# Reading a Binder Interface One Replacement at a Time

## The target

The target is a Peptidase S24/S26A/S26B/S26C domain-containing protein from Methylobacterium sp. Leaf399, and the sequence shown may be only one domain of it. The binder is a small helical protein of 94 residues. Every structure and binding effect described here is a computed estimate, still to be confirmed by experiment.

Target sequence: MQRQLYAEAELLPVYGLATGGPVGHADFNGDVVDRIARPPMLTSVHNAYAVYVSGDSMEPRYLAGETVYVHPGKPVRKGHFVVVQVAGDGAGEPPRGYVKRFVGWSGDRLILAQFNPAGEIEFDRDEVVSVHRIVLSGEDA

Starting binder sequence: MKKLTRKEMRKLFSAFAIVYSALKIISGSFSKEDFKSLEEAYSEMKSEYLKQNPNNPKVVKSLKAILFIVRTYGIDISPVFIKKLEKFLEKLER

Predicted structure:
């Protein structure tokens, strides 16, 4: 028999991908699309969250549909993988979320890398809302 | 209190919505009271944004509520958007 009172408090929110538009990103409007078991390493990280990977830009490191687990409080260094929130283009638009590899800051430009197609992408500091470290990933088995 | 133009109100709501979304994503650590306060502030600000003549005291109340949540939980949110909200609050309270 399942007791749900404390199970809800122990679950990790998952934020979904954007399913509309031609750009491979997720709208990070705060809507929870799933709740999953909290990995042991994140038991005490109450502001942790997860994202389902959309698109193939990070293959083969992350497959589409894979879960990445995010620790907002951990430092981000060159080579770490991140979820980046970037301001939307219109008034009232939610931030867009991207899964990328952190390269660094060059002046007022955030430099990120992806694997497919291989290359670097950049965002202006003024459009970057947050950069959060991915600490775990897993395939849906 | 000084009335905001429609253009200013659009800029305010844009920054507010961005900060709201960023806070909501990390809200697993919020107290129930603070989470409720965040949700109420967003709902009220959106309602005022949609009005022809927003009510300045309600806008100020919502700005103060979200900035309190930012100060308490939002250390990792870019200060660019937070500073925009602070500037609007200062303008409205003069």
């Amino acid at each position: 028999m399942q007791r749900q009172l404390y199970a809800e408090a122990e679950l990790l929110p998952v934020y979904g991908l954007a399913t509309g538009g031609p750009v491979g990103h997720a709208d990070f409007n705060g809507d929870v699309v799933d709740r999953i078991a909290r990995p042991p390493m994140l038991t005490s990280v109450h502001n942790a969250y997860a994202v389902y990977v959309s698109g193939d830009s990070m293959e083969p490191r992350y497959l589409a549909g894979e879960t990445v687990y995010v620790h907002p409080g951990k430092p981000v260094r060159k080579g770490h993988f991140v979820v980046v929130q970037v301001a939307g283009d219109g008034a009232g638009e939610p931030p867009r979320g991207y899964v990328k590899r952190f390269v660094g800051w060059s002046g007022d430009r955030l430099i990120l890398a992806q694997f497919n197609p291989a290359g670097e992408i950049e965002f202006d500091r003024d459009e970057v809302v947050s950069v959060h470290r991915i600490v775990l990933s897993g395939e849906d088995a | 209190m000084k009335k905001l133009t429609r253009k200013e109100m659009r800029k305010l709501f844009s920054a507010f919505a961005i900060v709201y979304s960023a806070l909501k994503i990390i809200s697993g650590s919020f107290s129930k009271e603070d989470f409720k306060s965040l949700e109420e502030a967003y709902s009220e600000m959106k309602s005022e944004y949609l009005k022809q003549n927003p009510n300045n005291p309600k806008v100020v109340k919502s700005l103060k509520a979200i900035l309190f949540i930012v100060r308490t939980y939002g250390i990792d949110i870019s200060p660019v958007f937070i500073k925009k909200l602070e500037k609007f609050l200062e303008k409205l309270e003069r």

## The site and the starting design

The binder covers a patch of strands and loops. On the target, Y15, F28 and Y49 form an aromatic pocket. A87 and V129 make a smaller greasy surface, with the acidic E127 beside it. The loop from G88 to P95 is rich in glycine and proline, and H46, N47, P72 and H132 lie further along the site.

Most of the binder's contacts come from helix 1. F13 rests on the target's G92, I18 on A87 and V129, I25 in the aromatic pocket and I26 on P72. A second contact area comes from the loop at D76 and S78 and from F81 on helix 4. Each candidate below is compared with the current lead, which at first is this starting design.

## Candidate 1: I25T

I25 sits on helix 1 and packs against the target's Y15, F28 and Y49. The replacement is a smaller, partly polar threonine. Predicted affinity is far lower, and the starting design stays the current lead. The binder no longer has a dependable predicted placement, so no new contacts can be read. Probably T25 offers too little greasy surface to the aromatic pocket.

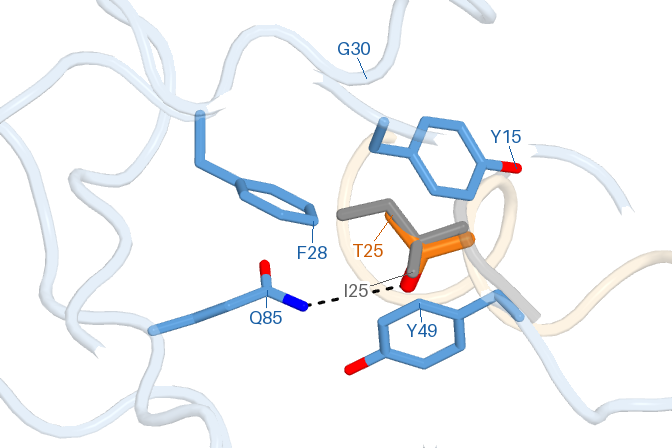
Close-up of I25T, with the old side chain in gray, the new one in orange and target residues including Y15, F28 and Y49 in blue. Here and below, any dashes link polar atoms that lie close in one sampled model; the text goes by what most predictions agree on, which may be fewer bonds.

## Candidate 2: F81L

F81, on helix 4, packs on the target's A87, E127 and V129. Leucine keeps the greasy character but gives up the aromatic ring. This candidate underperforms the current lead in silico by a wide margin, so the lead is unchanged. Again the binding position is unreliable. The loss of the ring's broad, flat surface is a likely cause.

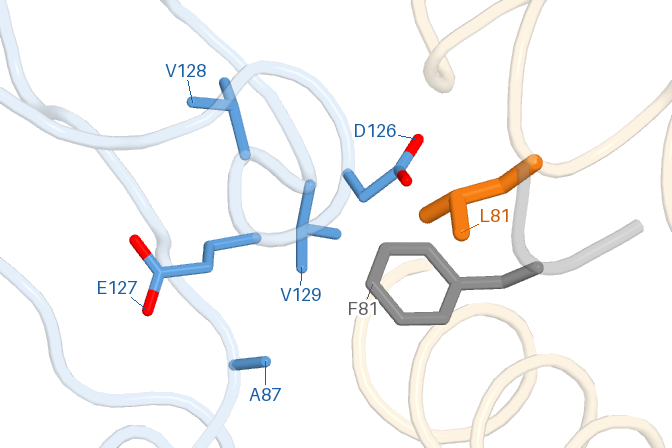
Close-up of F81L, with target residues including A87, E127 and V129.

## Candidate 3: F13L

F13 lies near the start of helix 1, against the target's G92. Here too, leucine takes the place of phenylalanine. The replacement is predicted to diminish binding severely, and the starting design remains the lead. No trustworthy pose emerges for L13. A glycine has no side chain to meet, so a wide aromatic ring may cover it better than leucine can.

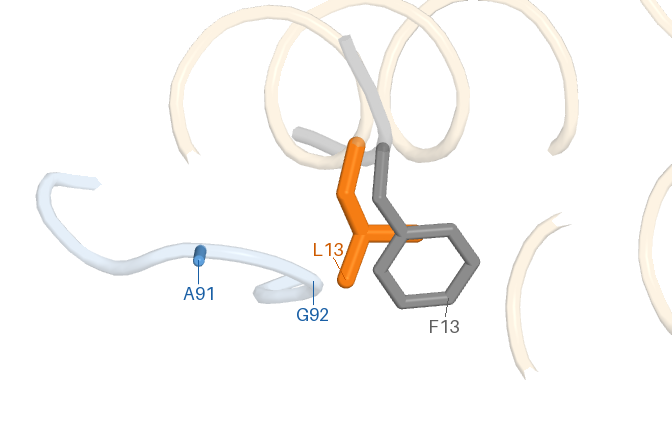
Close-up of F13L, with the target's A91 and G92.

## Candidate 4: F13L, I25K, I26V, F81Y

Four replacements arrive together. F13 touches the target's G92, I25 fills the pocket of Y15, F28 and Y49, I26 packs on P72, and F81 covers A87, E127 and V129. Predicted binding is greatly reduced, and the lead does not change. The computed complex is too uncertain to show what the new side chains touch. F13L is already harmful alone, and a charged K25 among aromatic residues probably adds to the trouble, but the set cannot divide the blame.

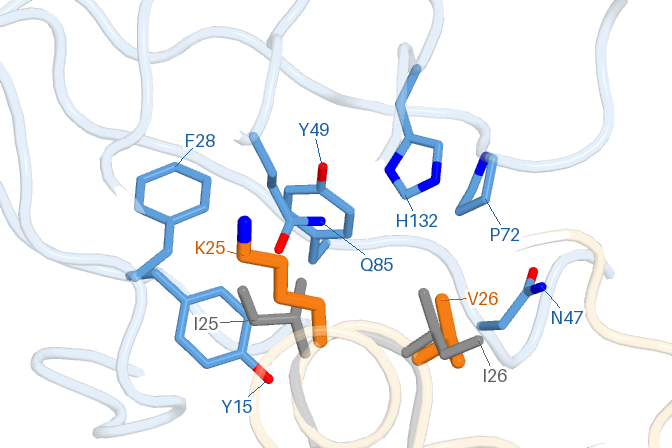
Close-up of I25K and I26V, laid onto the earlier design's pose, with target residues including Y15, F28, Y49 and P72.

## Candidate 5: S14F

S14 is a small helix 1 residue resting on the target's A91. The replacement puts a large aromatic ring there. Predicted affinity falls steeply, leaving the starting design in the lead. The prediction does not commit to one arrangement, so F14 has no readable contacts. The rigid ring may simply be too bulky for this close approach.

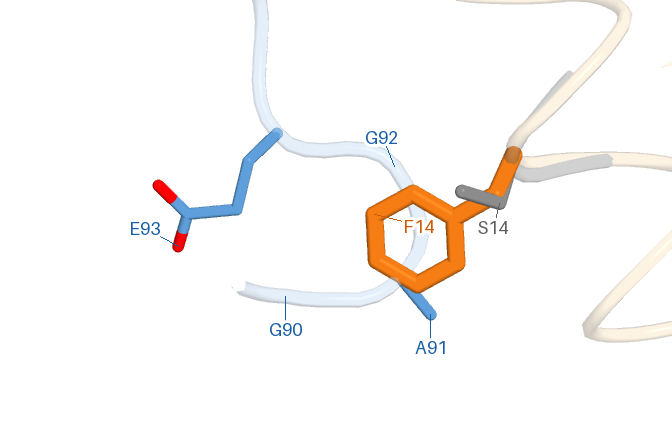
Close-up of S14F, laid onto the earlier design's pose, with target residues including G90, A91 and G92.

## Candidate 6: F81Y

This candidate tests F81Y without partners. F81 packs on the target's A87, E127 and V129, and tyrosine keeps the ring but adds a hydroxyl. In silico, it falls far behind the current lead, which stands. Y81 has no reliably predicted position. The added polar group probably sits poorly against the greasy A87 and V129, so an aromatic ring alone does not seem to be enough here.

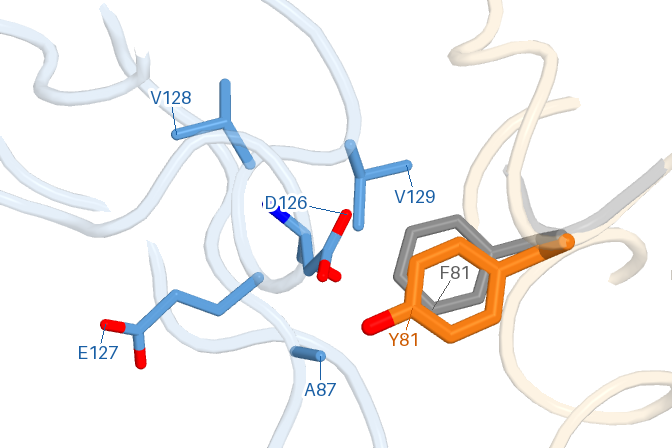
Close-up of F81Y, laid onto the earlier design's pose, with target residues including A87, E127 and V129.

## Candidate 7: F13R, A17L, I18V, F81M

F13 packs on the target's G92, I18 on A87 and V129, and F81 on A87, E127 and V129, while A17 makes no steady contact. All four change at once. The combination is predicted to diminish binding drastically, and the lead is kept. With no settled pose, the new contacts are unknown. Both aromatic anchors are gone, which is a plausible cause, though the individual effects cannot be separated.

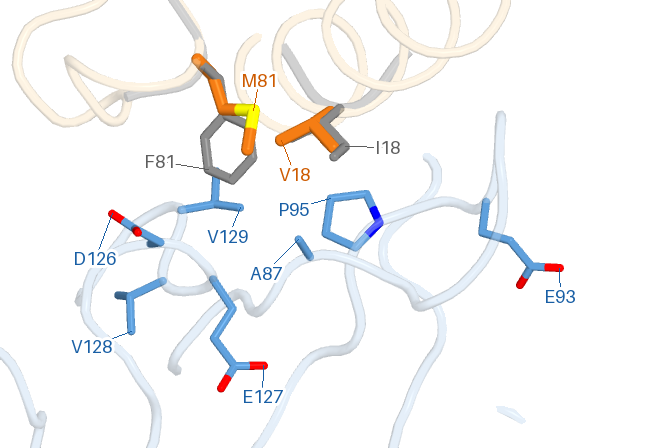
Close-up of F81M and I18V, laid onto the earlier design's pose, with target residues including A87, E127 and V129.

## Candidate 8: I25L

I25 returns, still packed on the target's Y15, F28 and Y49 in the lead. Leucine has the same atoms as isoleucine, branched differently. Predicted affinity is much lower, and the starting design continues as the lead. Once more the binder's placement is not predicted with confidence. Since greasiness and size barely change, the shape of the side chain probably matters in this pocket.

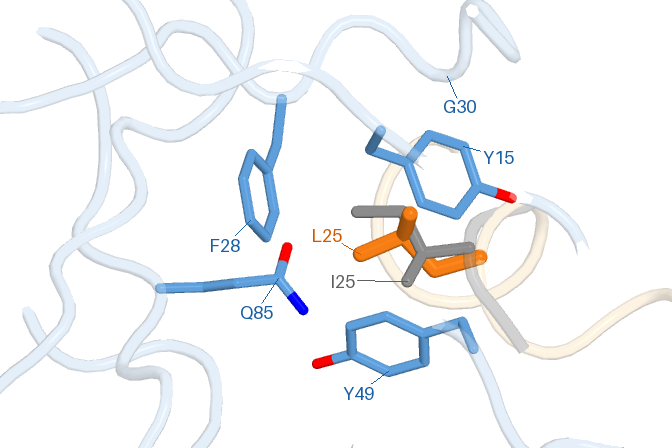
Close-up of I25L, with target residues including Y15, F28 and Y49.

## Candidate 9: D76T

D76 sits in the loop before helix 4, where its side chain hydrogen-bonds to the target's H132. Threonine is uncharged but can still form hydrogen bonds. This candidate strongly outperforms the lead in silico and becomes the current lead. T76 keeps a side-chain hydrogen bond to H132, adds one from its backbone to the same residue, and packs on P72. Threonine's methyl group probably suits the proline better than a charged aspartate does.

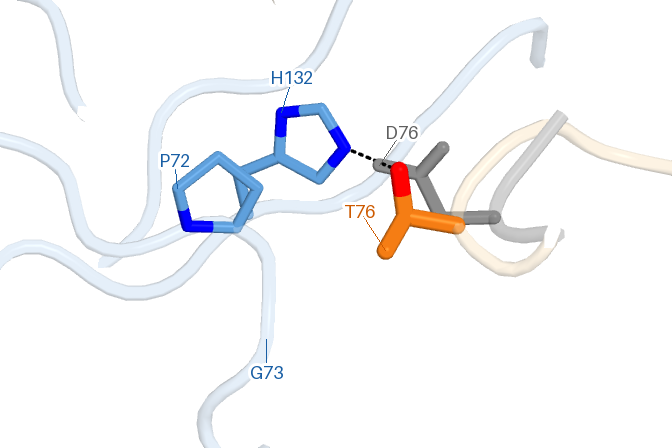
Close-up of D76T, with the target's P72, G73 and H132.

## Candidate 10: K24E

In the new lead, K24 on helix 1 packs on the target's G30 and forms a salt bridge with D31, while its backbone hydrogen-bonds to Y15. Glutamate reverses the charge. Predicted binding is heavily reduced, and the D76T design stays in front. E24 cannot be placed with any confidence. The likely problem is a negative side chain facing the negative D31.

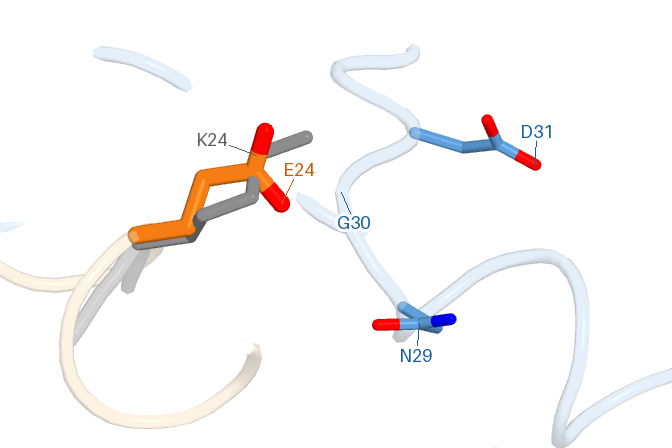
Close-up of K24E, with the target's N29, G30 and D31.

## Candidate 11: S14K

S14 packs on the target's A91. Lysine is long, flexible and positively charged. Predicted affinity drops sharply, so the lead is retained. This time the contacts are readable, and they look favorable: the K14 side chain hydrogen-bonds to the backbone of D89 and packs on G90 and A91. They do not explain the result, a reminder that a gained contact need not mean a better design.

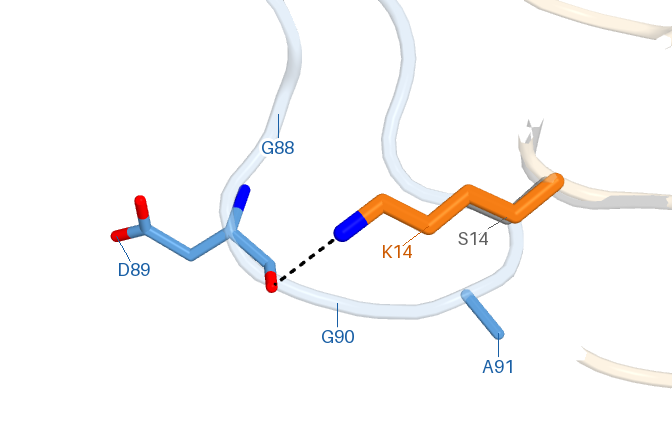
Close-up of S14K, with the target's G88, D89, G90 and A91.

## Candidate 12: S29N

S29, toward the end of helix 1, packs on the target's H46 and N47 and shares a backbone-to-backbone hydrogen bond with H46. Asparagine is larger and still polar. The replacement underperforms badly in silico, and the D76T design keeps the lead. N29 still packs on H46, but the backbone hydrogen bond and the contact with N47 are gone. The bigger side chain may prevent the close backbone approach.

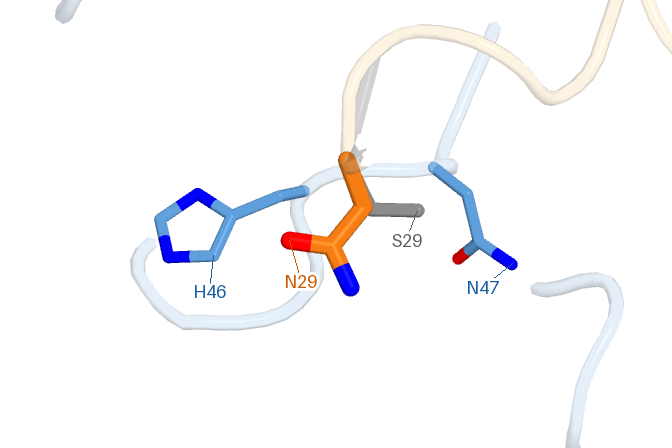
Close-up of S29N, with the target's H46 and N47.

## Candidate 13: A17T

A17 faces the target from helix 1 without a steady contact. Threonine adds a little bulk and a hydroxyl. Predicted affinity rises, and this design, carrying both D76T and A17T, is the new lead. T17 now packs on the target's G92. Elsewhere, S14 loses its packing on A91 and T76 loses its backbone hydrogen bond to H132. Filling unused space beside G92 probably outweighs those losses.

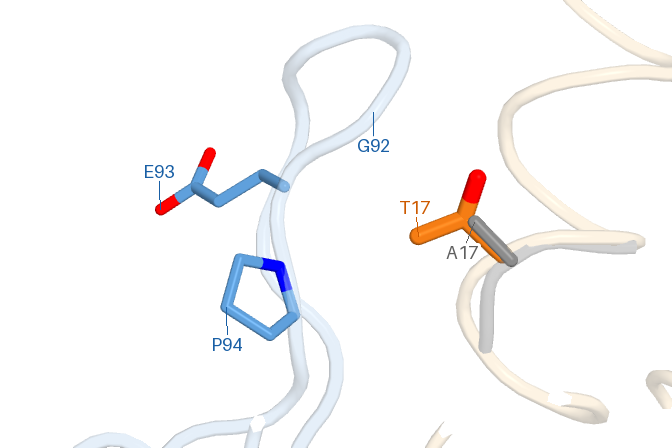
Close-up of A17T, with the target's G92, E93 and P94.

## Candidate 14: I18E, A22L, G28N, S78L

I18 packs on the target's A87 and V129. A22 has only slight contact with Q85 and V129, and G28 only slight contact with H46. S78 hydrogen-bonds through its side chain to the backbone of V128, and through its backbone to that of V129. With all four replaced, predicted binding is far weaker, and the lead holds. No dependable pose results. A charged E18 against greasy A87 and V129 is one likely fault, but the replacements are not tested separately.

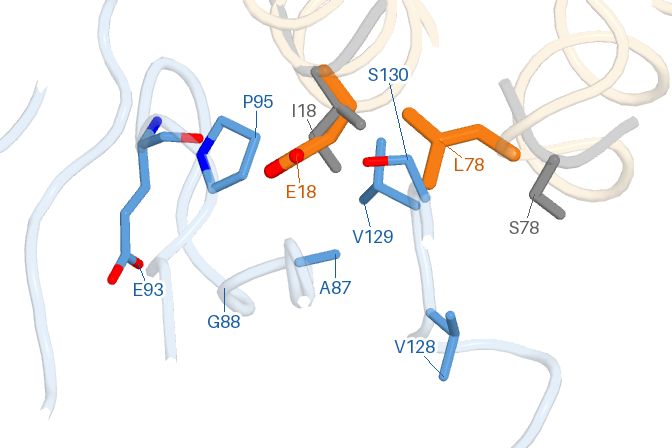
Close-up of I18E and S78L, laid onto the earlier design's pose, with target residues including A87, V128 and V129.

## Candidate 15: S78N

S78 is tested alone, starting from the same hydrogen bonds to the target's V128 and V129. Asparagine is longer and remains polar. Predicted binding is essentially unchanged, so the current lead stays. N78 keeps the earlier contacts, and its side chain also hydrogen-bonds to the backbone of R125. The extra bond brings no clear predicted gain, perhaps because the existing ones already serve this spot well.

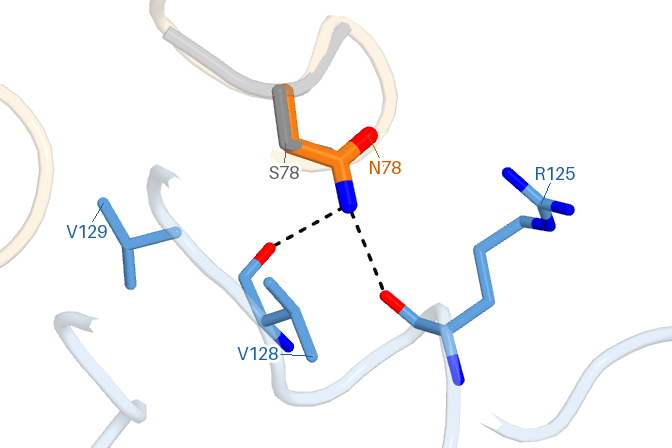
Close-up of S78N, with the target's R125, V128 and V129.

## Candidate 16: I18F, S21Y, S27D, Y49A

I18 packs on the target's A87 and V129, and S21 on N29 and P95. S27 lightly touches Y15, and the binder's own Y49, on helix 2, lightly touches A91. This group of four is predicted to diminish binding strongly, and the lead is unaffected. The new side chains have no reliable positions. Larger rings at 18 and 21 may crowd the surface, though no single replacement can be blamed.

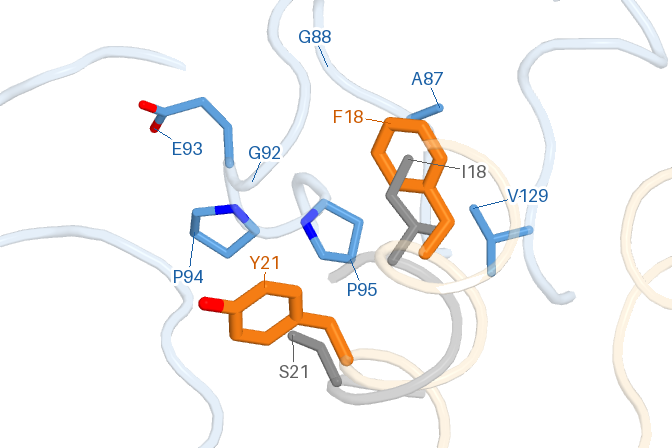
Close-up of I18F and S21Y, with target residues including A87, V129 and P95.

## Candidate 17: S14K, S21G, S29G, S78N

S14 has slight contact with the target's G90, A91 and G92, and S21 packs on N29 and P95. S29 packs on H46 and N47 and shares a backbone hydrogen bond with H46, while S78 bonds to V128 and V129. Predicted affinity is higher, and the four replacements join D76T and A17T in the new lead. K14 hydrogen-bonds to the backbone of D89 and packs on D89 and A91. G29 keeps the bond to H46, N78 adds one to the backbone of R125, and G21 keeps only faint contact. K14's positive charge near D89 may help, but the gain belongs to the set: S14K alone did poorly in an earlier lead, and S78N alone changed little.

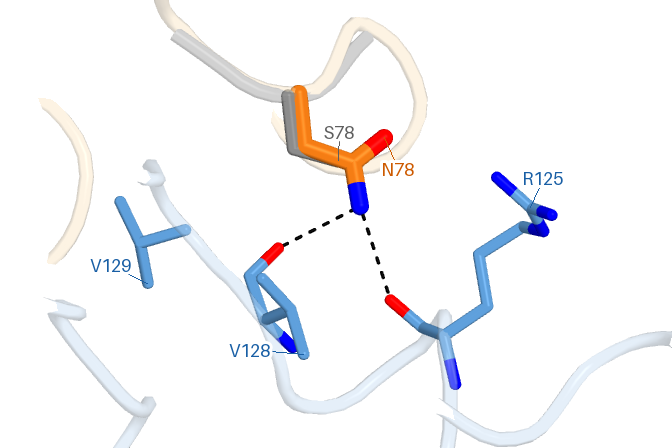
Close-up of S78N, with the target's R125, V128 and V129.

## The overall best design

Candidate 17 is the overall best. It carries S14K, A17T, S21G, S29G, D76T and S78N, and its predicted affinity is far higher than that of the starting design.

Final binder sequence: MKKLTRKEMRKLFKAFTIVYGALKIISGGFSKEDFKSLEEAYSEMKSEYLKQNPNNPKVVKSLKAILFIVRTYGITINPVFIKKLEKFLEKLER

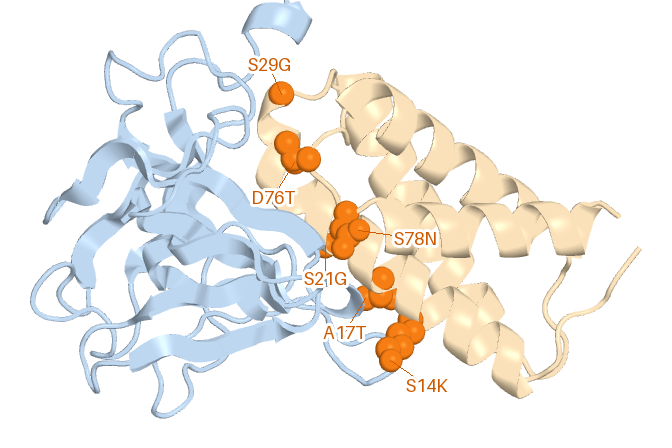
The whole final complex, with the target in pale blue, the binder in pale orange and the side chains that differ from the start as orange spheres.

## What this target wants from a binder

The predictions favor a greasy, well-shaped core. Position 25 should stay isoleucine to fill the target's Y15, F28 and Y49 pocket, since threonine and leucine each fail alone. Positions 13 and 81 favor phenylalanine: leucine fails at both, and so does tyrosine at 81. I18 and I26 look worth keeping on A87, V129 and P72, but their replacements were tried only in groups, so that advice is less certain.

Around this core, the predictions favor polar groups matched to their neighbors. K24 should keep its positive charge near D31. Threonine at 76 serves both H132 and P72, and threonine at 17 fits beside G92. At 78, serine and asparagine both satisfy the backbone near V128 and V129. Position 29 should stay small, because the larger asparagine loses the backbone bond to H46, while glycine keeps it within a successful set.

Position 14 calls for caution. Phenylalanine fails there, and lysine does poorly alone yet belongs to the best design, so its value seems to depend on its surroundings. What the predictions advise against is trimming or reshaping the greasy anchors, placing negative charge near D31, and judging a replacement by its new contacts alone.